Antibody variants against the Pseudomonas prophage protein Orf10

The target is Orf10 of the putative prophage PSSB64-02 from Pseudomonas, or possibly one domain of that protein. Its site combines strands with neighbouring loops, and presents exposed backbone, hydrophobic side chains and charged groups to an antibody Fv.

Target sequence: MAFGLRTFGADGALQINENSFTMRVVFTTVVDRSGWTLDGTFTGSGYRQWAVDGKPGNCTACLIPIGSFSDNTTQYETEMLDGVVRVYNYNRGFPAGKVLANVSSMRLLVVRFA

Starting design: VH: EVQLVQSGAEVKKPGASVKVSCKASGYTFRAYHHHWVRQAPGQGLEWIGYIFAFEDKITYRRKFQGRVTMTADTSTSTVYMELSSLRSEDTAVYYCARGLQGGYVLKYWGQGTLVTVSS VL: DVQVTQSPSSLSASVGDRVTITCRSSQSVYELFGLKYLSWYLHKPGKAPQLLIYEGSTRASGVPDRFSGSGSGTDFTLTISSLQPEDFATYYCQQYDDNTLTFGQGTKVEIK

Here is the predicted structure of the unmutated complex.
Amino acid sequence: MAFGLRTFGADGALQINENSFTMRVVFTTVVDRSGWTLDGTFTGSGYRQWAVDGKPGNCTACLIPIGSFSDNTTQYETEMLDGVVRVYNYNRGFPAGKVLANVSSMRLLVVRFA
Amino acid sequence: EVQLVQSGAEVKKPGASVKVSCKASGYTFRAYHHHWVRQAPGQGLEWIGYIFAFEDKITYRRKFQGRVTMTADTSTSTVYMELSSLRSEDTAVYYCARGLQGGYVLKYWGQGTLVTVSS
Amino acid sequence: DVQVTQSPSSLSASVGDRVTITCRSSQSVYELFGLKYLSWYLHKPGKAPQLLIYEGSTRASGVPDRFSGSGSGTDFTLTISSLQPEDFATYYCQQYDDNTLTFGQGTKVEIK
């Protein structure tokens, strides 16, 4: 049979079992200044992407800084897409998408929530 | 493991077309750039173009524009390169290659397909 | 179009020799965050090309540390510090610019 954990409420009702979805990290990597595919939005703008088993409806991506940072640090931007997670070296909506990220490294996390 | 397996050798006459296939396995096919590179006898490597199925983006070296067509079949994880109006100087080994995450660094290569164009 | 020229076109060397191959581009190689959009490959007859160096100086996984890349602007160098028997091959540099890849003409390294 299934391998896992089952928990029960005070009334004896099953709450969590081996088939329950919980939030979990399904992908992580360090994103640094290497490996950018240029996208032509402006000079130096680009992205990196990784294949992940997820989509916008069931996964989200976030970035955690590594090391020191300042108020003037422009961070990478994430985008969860169908089958991939993408990270941009610029922010696509503001200020009109023309400022490259100046952070050296961040940790990417893709979290499955559904 | 990442694998790229190409179709077998072809012999063609001048003026014909050839279509070479490259079947990918071991990775999410549509998430990566797939390139075609050739080497004629006694010559260096020559980049032909790439296809990026995720964005339906295709780029060809200008020299091949109008003679080359690249397509991808996501359901079979296969990329194709068709070269038309063949000449004797198109005799070459044709390689498919997959880009690294950056798309422009060719880490993984197929075994090559010899295309011979002769009268 | 970008032109990429390697020098020399061929060379003869013995096992243990230090070998230096240069790559010159007609346009400055694009650099992002100090990393150069130039790669080096090794190619032997009957085999697929093998990535050696990317981003100007980063060795690909599994590539021995006798291989090193350096350079900036239009001029780049691949150095093999102590040539081994398996290193006799043709070497290619490759530049990425404006969504296109351009290979140099190649440098054949032969046994003396």
């Amino acid at each position: 049979m299934a391998f896992g954990l089952r928990t029960f409420g005070a009334d004896g009702a099953l709450q969590i079992n081996e088939n329950s979805f919980t939030m979990r990290v399904v992908f992580t990597t360090v994103v640094d200044r290497s490996g950018w595919t240029l996208d032509g939005t402006f000079t130096g703008s680009g992205y990196r992407q990784w294949a992940v088993d997820g989509k916008p409806g069931n996964c989200t991506a976030c970035l955690i800084p590594i090391g020191s940072f300042s108020d003037n640090t422009t961070q990478y931007e994430t985008e969860m897409l169908d089958g991939v997670v993408r990270v941009y070296n610029y922010n696509r909506g503001f200020p009109a998408g023309k400022v490259l990220a100046n952070v050296s490294s961040m940790r990417l996390l893709v979290v499955r929530f559904a | 493991e990442v694998q790229l397996v190409q179709s077998g050798a072809e012999v063609k006459k001048p003026g014909a077309s050839v279509k070479v296939s490259c079947k990918a396995s071991g990775y999410t096919f549509r998430a990566y750039h797939h390139h075609w590179v050739r080497q004629a006898p006694g010559q260096g490597l020559e980049w032909i173009g790439y296809i990026f199925a995720f964005e339906d983006k295709i780029t060809y070296r200008r020299k091949f524009q109008g003679r080359v067509t690249m397509t991808a079949d996501t359901s079979t994880s296969t990329v194709y390169m068709e070269l038309s109006s063949l000449r004797s100087e198109d005799t070459a080994v044709y390689y498919c290659a997959r880009g690294l995450q950056g798309g422009y660094v060719l880490k993984y290569w197929g075994q090559g397909t010899l295309v011979t164009v002769s009268s | 179009d970008v032109q990429v020229t390697q020098s020399p076109s061929s060379l003869s060397a013995s096992v243990g020799d230090r070998v230096t191959i240069t790559c010159r581009s007609s346009q400055s190689v694009y650099e992002l965050f100090g990393l150069k959009y130039l790669s080096w490959y090794l190619h032997k007859p009957g085999k697929a090309p093998q990535l050696l160096i990317y981003e100007g100086s980063t060795r690909a996984s599994g590539v021995p540390d006798r291989f090193s890349g350096s350079g900036s602007g239009t001029d780049f160098t691949l150095t093999i510090s102590s040539l081994q028997p398996e290193d006799f091959a043709t070497y290619y540099c490759q530049q990425y610019d404006d969504n296109t890849l351009t290979f140099g003409q190649g440098t054949k390294v032969e046994i003396k």

Residues are numbered sequentially along each chain, not by an antibody scheme, and binder residues are marked VH or VL. Every structure and every effect on binding here comes from computation, not measurement.

In the starting model, the first and second VH loops lie against the target around Gln49, Ala51 and the stretch from Leu81 to Arg86. The third VH loop and the VL loops gather around the target loop running from Arg33 to Leu38.

1. Problem: I hope you don't mind my asking, but does mutating VH glutamate 55 to aspartate reduce how well the binder holds the target? Solution: Yes, the predicted hold is greatly reduced. VH Glu55 forms a salt bridge with target Arg86, and with aspartate the model cannot place the binder reliably. Aspartate keeps the charge but is one carbon shorter, which suggests that the acid needs glutamate's reach. The starting design stays.

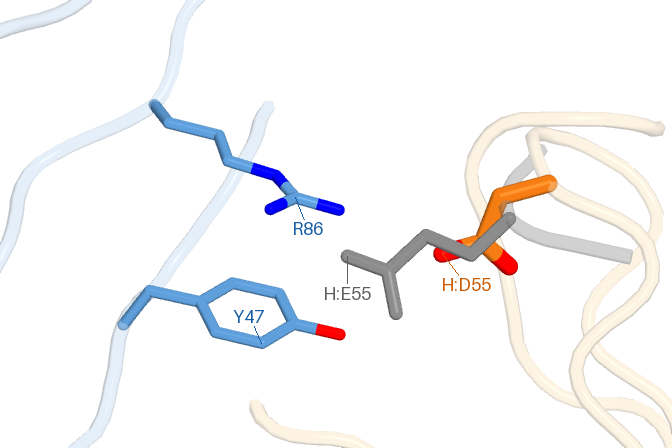
VH glutamate 55 to aspartate is shown near target Tyr47 and Arg86, with the old side chain gray, the new one orange and target residues blue. Only one of the repeated predictions is pictured each time, with dashes for its possible hydrogen bonds; the text follows the consensus of the predictions, so the two can differ.

2. Problem: I was wondering whether VH histidine 33 to threonine, VH glycine 102 to tyrosine and VL leucine 32 to histidine together make a weaker binder. Solution: Yes, a far weaker one is predicted, and the mutations are dropped. Beforehand, VH His33 only grazes target Thr37 and Tyr47, VH Gly102 hydrogen-bonds through its backbone to target Gly35 and Thr37, and VL Leu32 rests against target Trp36 and Gly44. The variant has no dependable bound structure. Tyrosine may crowd a close backbone approach, and histidine may be too polar for leucine's place, but no single mutation can be blamed.

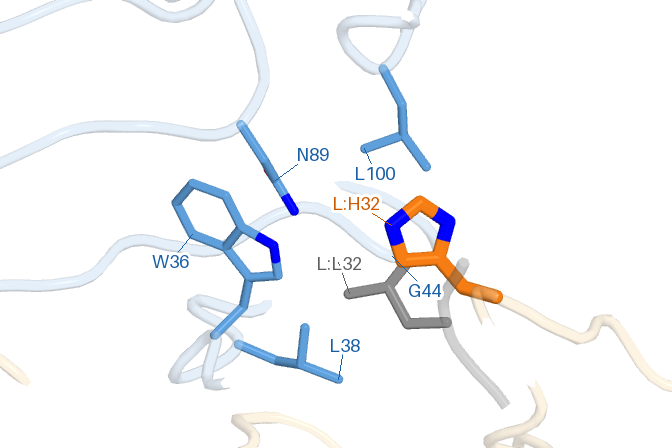
VL leucine 32 to histidine is shown with target Trp36, Leu38, Gly44, Asn89 and Leu100.

3. Problem: Does VL glutamate 55 to tyrosine bring stronger binding than the best design so far? Solution: No, predicted binding weakens sharply, so glutamate stays. VL Glu55, in the second VL loop, lies against target Ser34 and hydrogen-bonds to it and to the backbone of target Gly35. With tyrosine, the binder's placement becomes uncertain. A bulky ring probably cannot reproduce the way a carboxylate accepts hydrogen bonds from this loop.

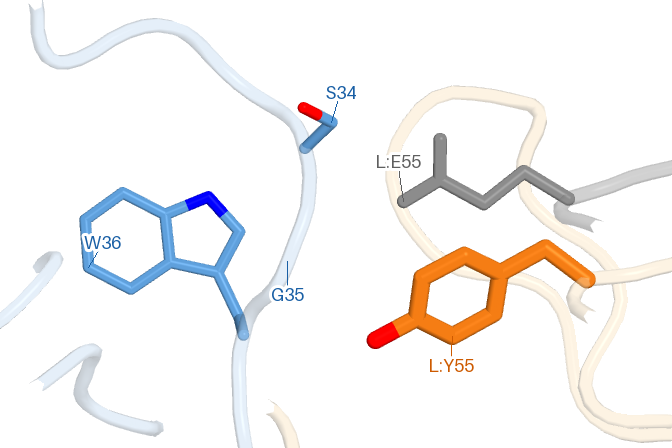
VL glutamate 55 to tyrosine is shown beside target Ser34, Gly35 and Trp36.

4. Problem: Would VL glutamate 55 to leucine hurt the binder's grip? Solution: Yes, the modelled grip is much weaker, and leucine is set aside. It is closer to glutamate in size, but its side chain cannot hydrogen-bond to target Ser34 or Gly35, and no convincing complex emerges. Taken with tyrosine, this points to lost polar bonding more than to bulk alone.

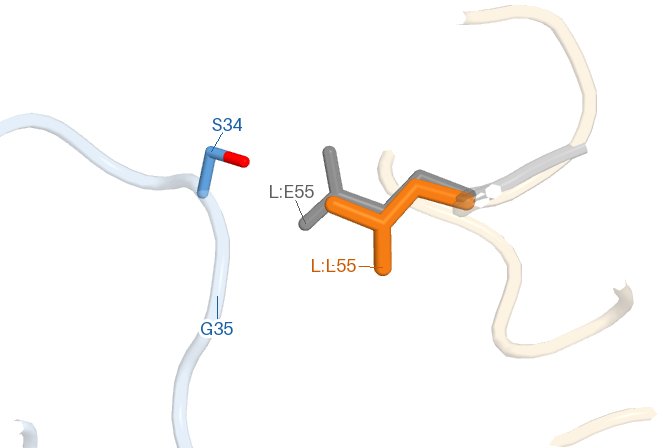
VL glutamate 55 to leucine is laid onto the earlier design's pose, beside target Ser34 and Gly35.

5. Problem: Can I order VH histidine 33 to valine, VL leucine 32 to tyrosine and VL glutamate 55 to glutamine together without worrying about losing binding? Solution: No, binding is expected to drop steeply, and none is kept. The model settles on no trustworthy arrangement. Glutamine has glutamate's shape without its charge, which may weaken the bonds to target Ser34 and Gly35. However, the larger VL Tyr32 beside target Trp36, or VH Val33 near target Thr37, could also be responsible.

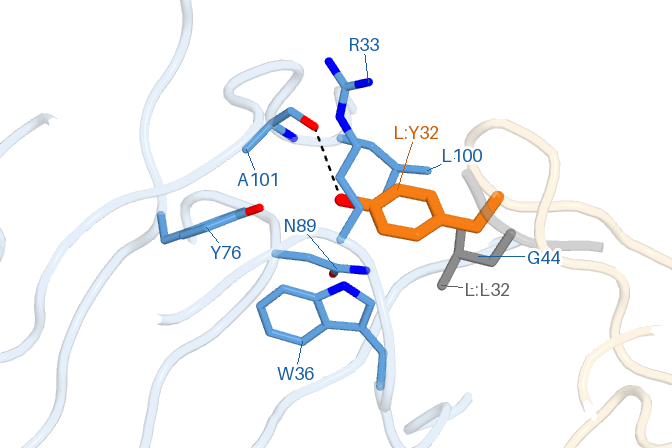
VL leucine 32 to tyrosine is shown among target residues including Trp36, Gly44, Tyr76 and Leu100.

6. Problem: May I ask whether VH threonine 28 to serine, VH phenylalanine 54 to histidine and VH glutamine 101 to arginine together reduce the hold? Solution: Yes, the computed hold is far poorer, and the start remains the best design so far. There, VH Thr28 touches target Ala51, VH Phe54 covers target Leu81 and Val84, and VH Gln101 lies on target Trp50 while its backbone bonds to target Thr37. The variant's position is too uncertain to read new contacts. Serine and histidine offer less hydrophobic surface, and arginine brings positive charge near target Arg48, so any of them might contribute.

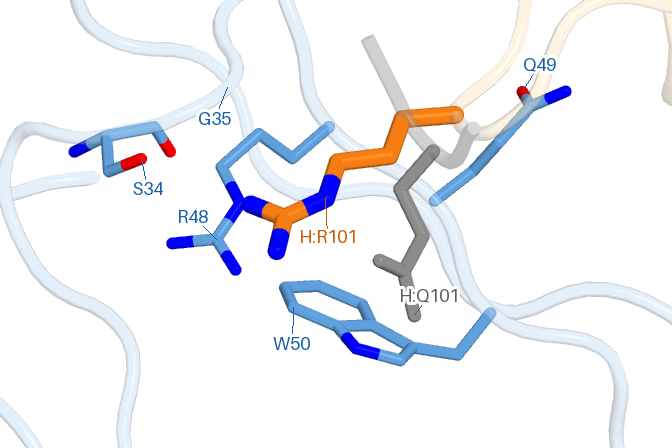
VH glutamine 101 to arginine is shown with target Ser34, Gly35, Arg48, Gln49 and Trp50.

7. Problem: Might you tell me if VL phenylalanine 33 to tyrosine makes this a weaker binder? Solution: Not weaker; it is predicted to be far stronger, in fact, and becomes the best design so far. The ring still sits against target Arg33 and Trp36, while VL Tyr33 adds hydrogen bonds to target Asn89 and the backbone of target Ala101. Elsewhere, VH Gln101 gains a bond to the backbone of target Gln49. The likely advantage is that the hydroxyl reaches polar partners without sacrificing the ring's packing.

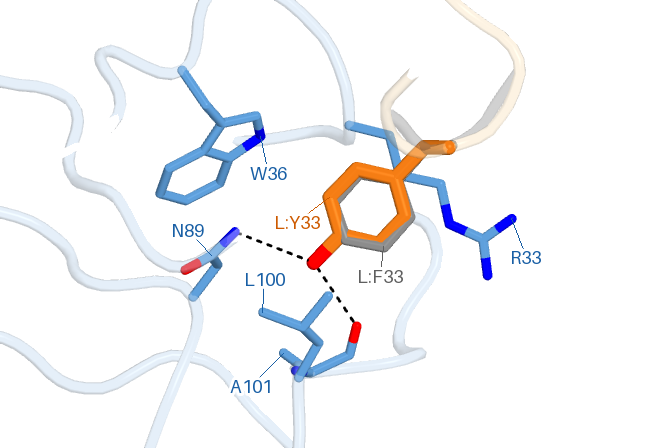
VL phenylalanine 33 to tyrosine is shown with target Arg33, Trp36, Asn89, Leu100 and Ala101.

8. Problem: Does VH glycine 102 to serine bring about stronger binding than the best design so far? Solution: Yes, stronger binding is predicted, and serine is carried forward. The backbone bond to target Thr37 persists, while the backbone bond to target Gly35 gives way to packing against that residue. Next door, VH Gln101 picks up a hydrogen bond to target Arg48 and regains its backbone bond to target Thr37. A small side chain seems to fill spare room and may help settle the loop.

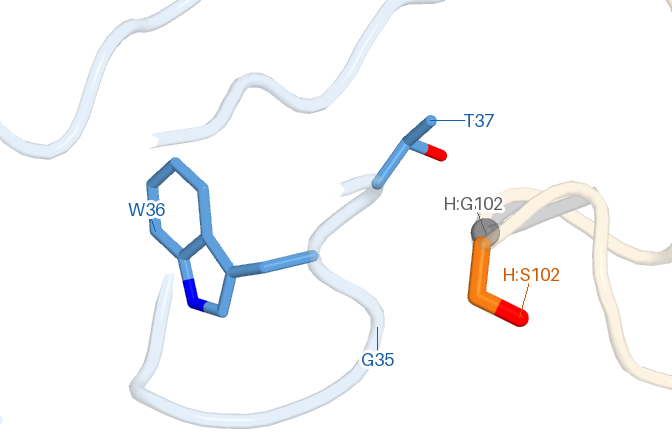
VH glycine 102 to serine is shown beside target Gly35, Trp36 and Thr37.

9. Problem: Would VH lysine 107 to glycine hurt the grip on the target? Solution: No, predicted binding holds about steady. Although the position belongs to the third VH loop, neither residue makes a lasting contact with the target, which probably explains the tolerance. With nothing gained, VH Lys107 stays.

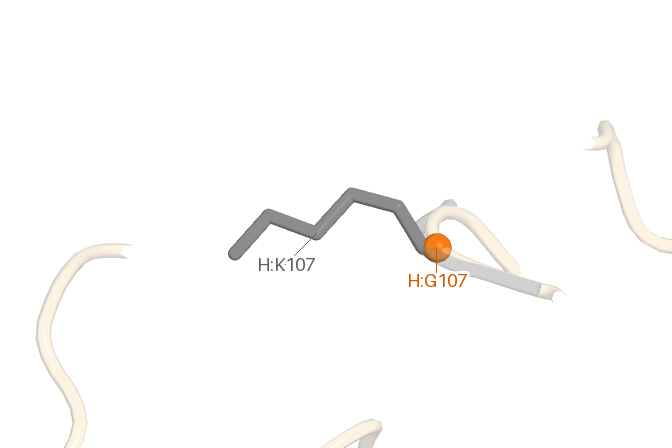
VH lysine 107 to glycine is shown with no target residue close enough to draw.

10. Problem: Can I order VH alanine 31 to valine without fear of losing binding? Solution: Yes, binding is expected to stay about the same. The backbone hydrogen bond to target Gln49 survives, and valine adds a contact with target Val84. That extra contact brings no clear benefit, perhaps because this position works mainly through its backbone. VH Ala31 is retained.

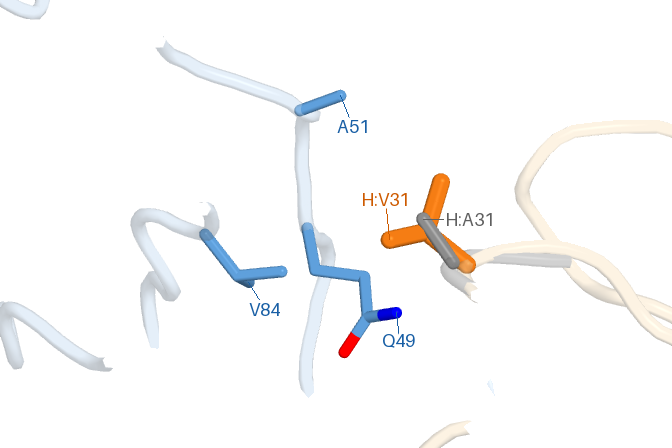
VH alanine 31 to valine is shown with target Gln49, Ala51 and Val84.

11. Problem: If you don't mind my asking, do VH arginine 30 to lysine, VL tyrosine 33 to phenylalanine and VL leucine 35 to valine together loosen the hold? Solution: Yes, the predicted hold is much looser, and the set is discarded. Beforehand, VH Arg30 bonds to the backbone of target Asp82, VL Tyr33 bonds to that of target Ala101, and VL Leu35 leans on target Arg33 and Ser34. Afterwards, no reliable binding mode appears. Removing the hydroxyl reverses trial 7 and plausibly accounts for some of the loss, though the shorter lysine and valine may also miss their partners.

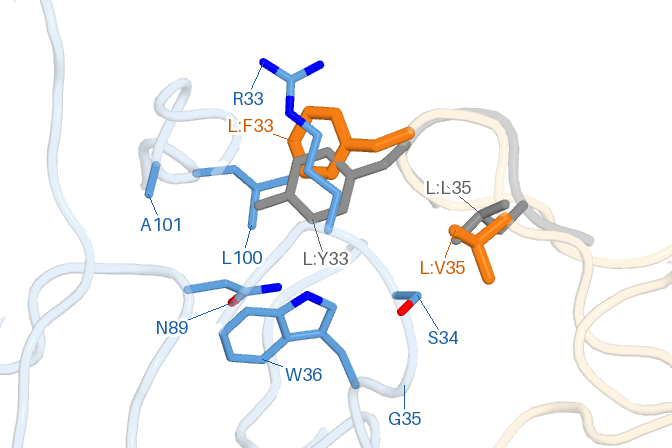
VL tyrosine 33 to phenylalanine and VL leucine 35 to valine are shown with target residues including Arg33, Ser34, Trp36, Asn89 and Ala101.

12. Problem: I was wondering if VL leucine 32 to isoleucine makes a weaker binder. Solution: Yes, it is modelled as weaker, so leucine stays. VL Leu32 rests against target Trp36, whereas isoleucine touches target Gly44 and Leu100 instead. Both side chains are hydrophobic and equal in size, so branching nearer the backbone probably costs a useful fit against the tryptophan ring.

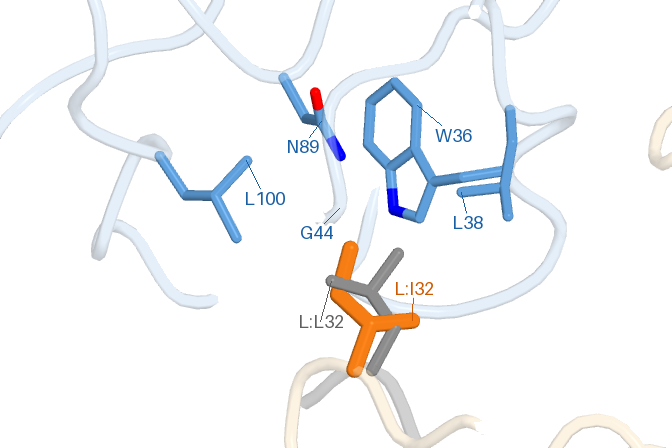
VL leucine 32 to isoleucine is shown with target Trp36, Leu38, Gly44, Asn89 and Leu100.

13. Problem: Does VL tyrosine 96 to isoleucine give stronger binding than the best design so far? Solution: No; predicted binding roughly matches it, and tyrosine stays. At this stage VL Tyr96 only brushes target Leu38, and isoleucine makes no consistent contact. VL Tyr37 also loses its contact with that leucine, while VH Tyr104 comes to lie against it and bond to its backbone. These changes may offset one another.

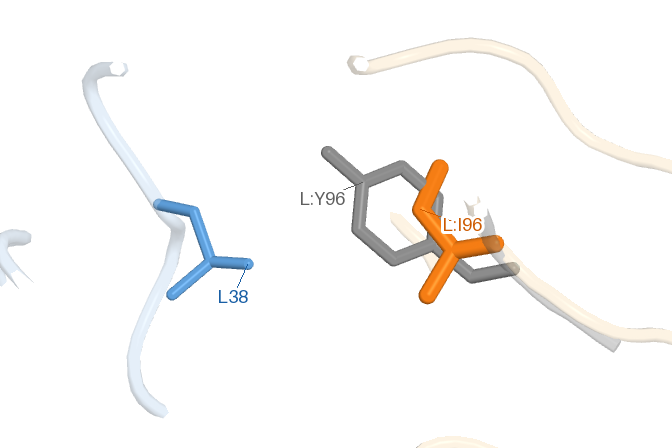
VL tyrosine 96 to isoleucine is shown near target Leu38.

14. Problem: Would combining VH glycine 103 to alanine, VL tyrosine 30 to proline and VL lysine 36 to tyrosine hurt the grip? Solution: No, the computed grip improves, and all three are kept. VH Gly103 hardly reaches target Thr37, but alanine sits against it and adds a backbone hydrogen bond. VL Pro30 gives up tyrosine's contacts with target Leu38, Thr43 and Gly44, and VL position 36 has no lasting contact either way. VH Gln101 and VH Ser102 trade their backbone bonds to target Thr37 for bonds to target Trp50 and the target Trp36 backbone, respectively, while VH Phe54 loses a contact with target Arg86. A better-seated third VH loop may outweigh the losses, or proline may stiffen the first VL loop, but the trial isolates neither effect.

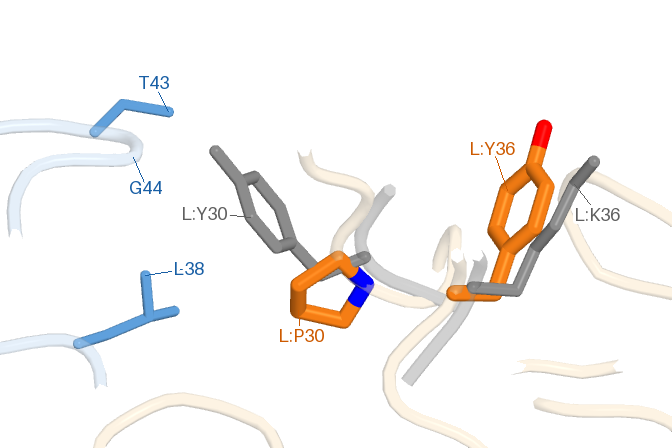
VL tyrosine 30 to proline and VL lysine 36 to tyrosine are shown with target Leu38, Thr43 and Gly44.

The best design overall is that of trial 14, which has a confidently modelled interface and is predicted to bind far better than the start. It carries VH Ser102, VH Ala103, VL Pro30, VL Tyr33 and VL Tyr36.

Final design: VH: EVQLVQSGAEVKKPGASVKVSCKASGYTFRAYHHHWVRQAPGQGLEWIGYIFAFEDKITYRRKFQGRVTMTADTSTSTVYMELSSLRSEDTAVYYCARGLQSAYVLKYWGQGTLVTVSS VL: DVQVTQSPSSLSASVGDRVTITCRSSQSVPELYGLYYLSWYLHKPGKAPQLLIYEGSTRASGVPDRFSGSGSGTDFTLTISSLQPEDFATYYCQQYDDNTLTFGQGTKVEIK

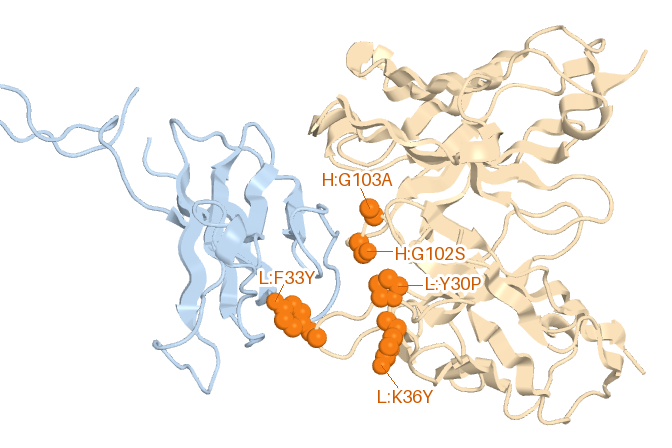
The whole final complex is shown with the target pale blue, the binder pale orange and side chains that differ from the start as orange spheres.

The predictions favor a binder that wraps the target loop from Arg33 to Leu38, pairing close packing with hydrogen bonds to its backbone. The clearest preferences are VL Tyr33, whose ring meets target Arg33 and Trp36 while its hydroxyl reaches polar partners, and VL Glu55, which bonds to target Ser34 and Gly35. VL Leu32 suits target Trp36. Small side chains fit at VH Ser102 and VH Ala103, although alanine is tested only in combination.

On the strands, the predictions favor the long acid VH Glu55 opposite target Arg86. The best model also keeps the hydrophobic VH Phe54 over target Leu81 and Val84, the neutral, polar VH Gln101 at target Trp50, and VH Arg30 at the nearby target Asp82 backbone, though none is varied alone. VH positions 31 and 107 and VL position 96 tolerate the mutations tried. The predictions argue against shortening VH Glu55, replacing VL Glu55 with an aromatic or nonpolar side chain, moving the branch of VL Leu32, or removing the hydroxyl of VL Tyr33.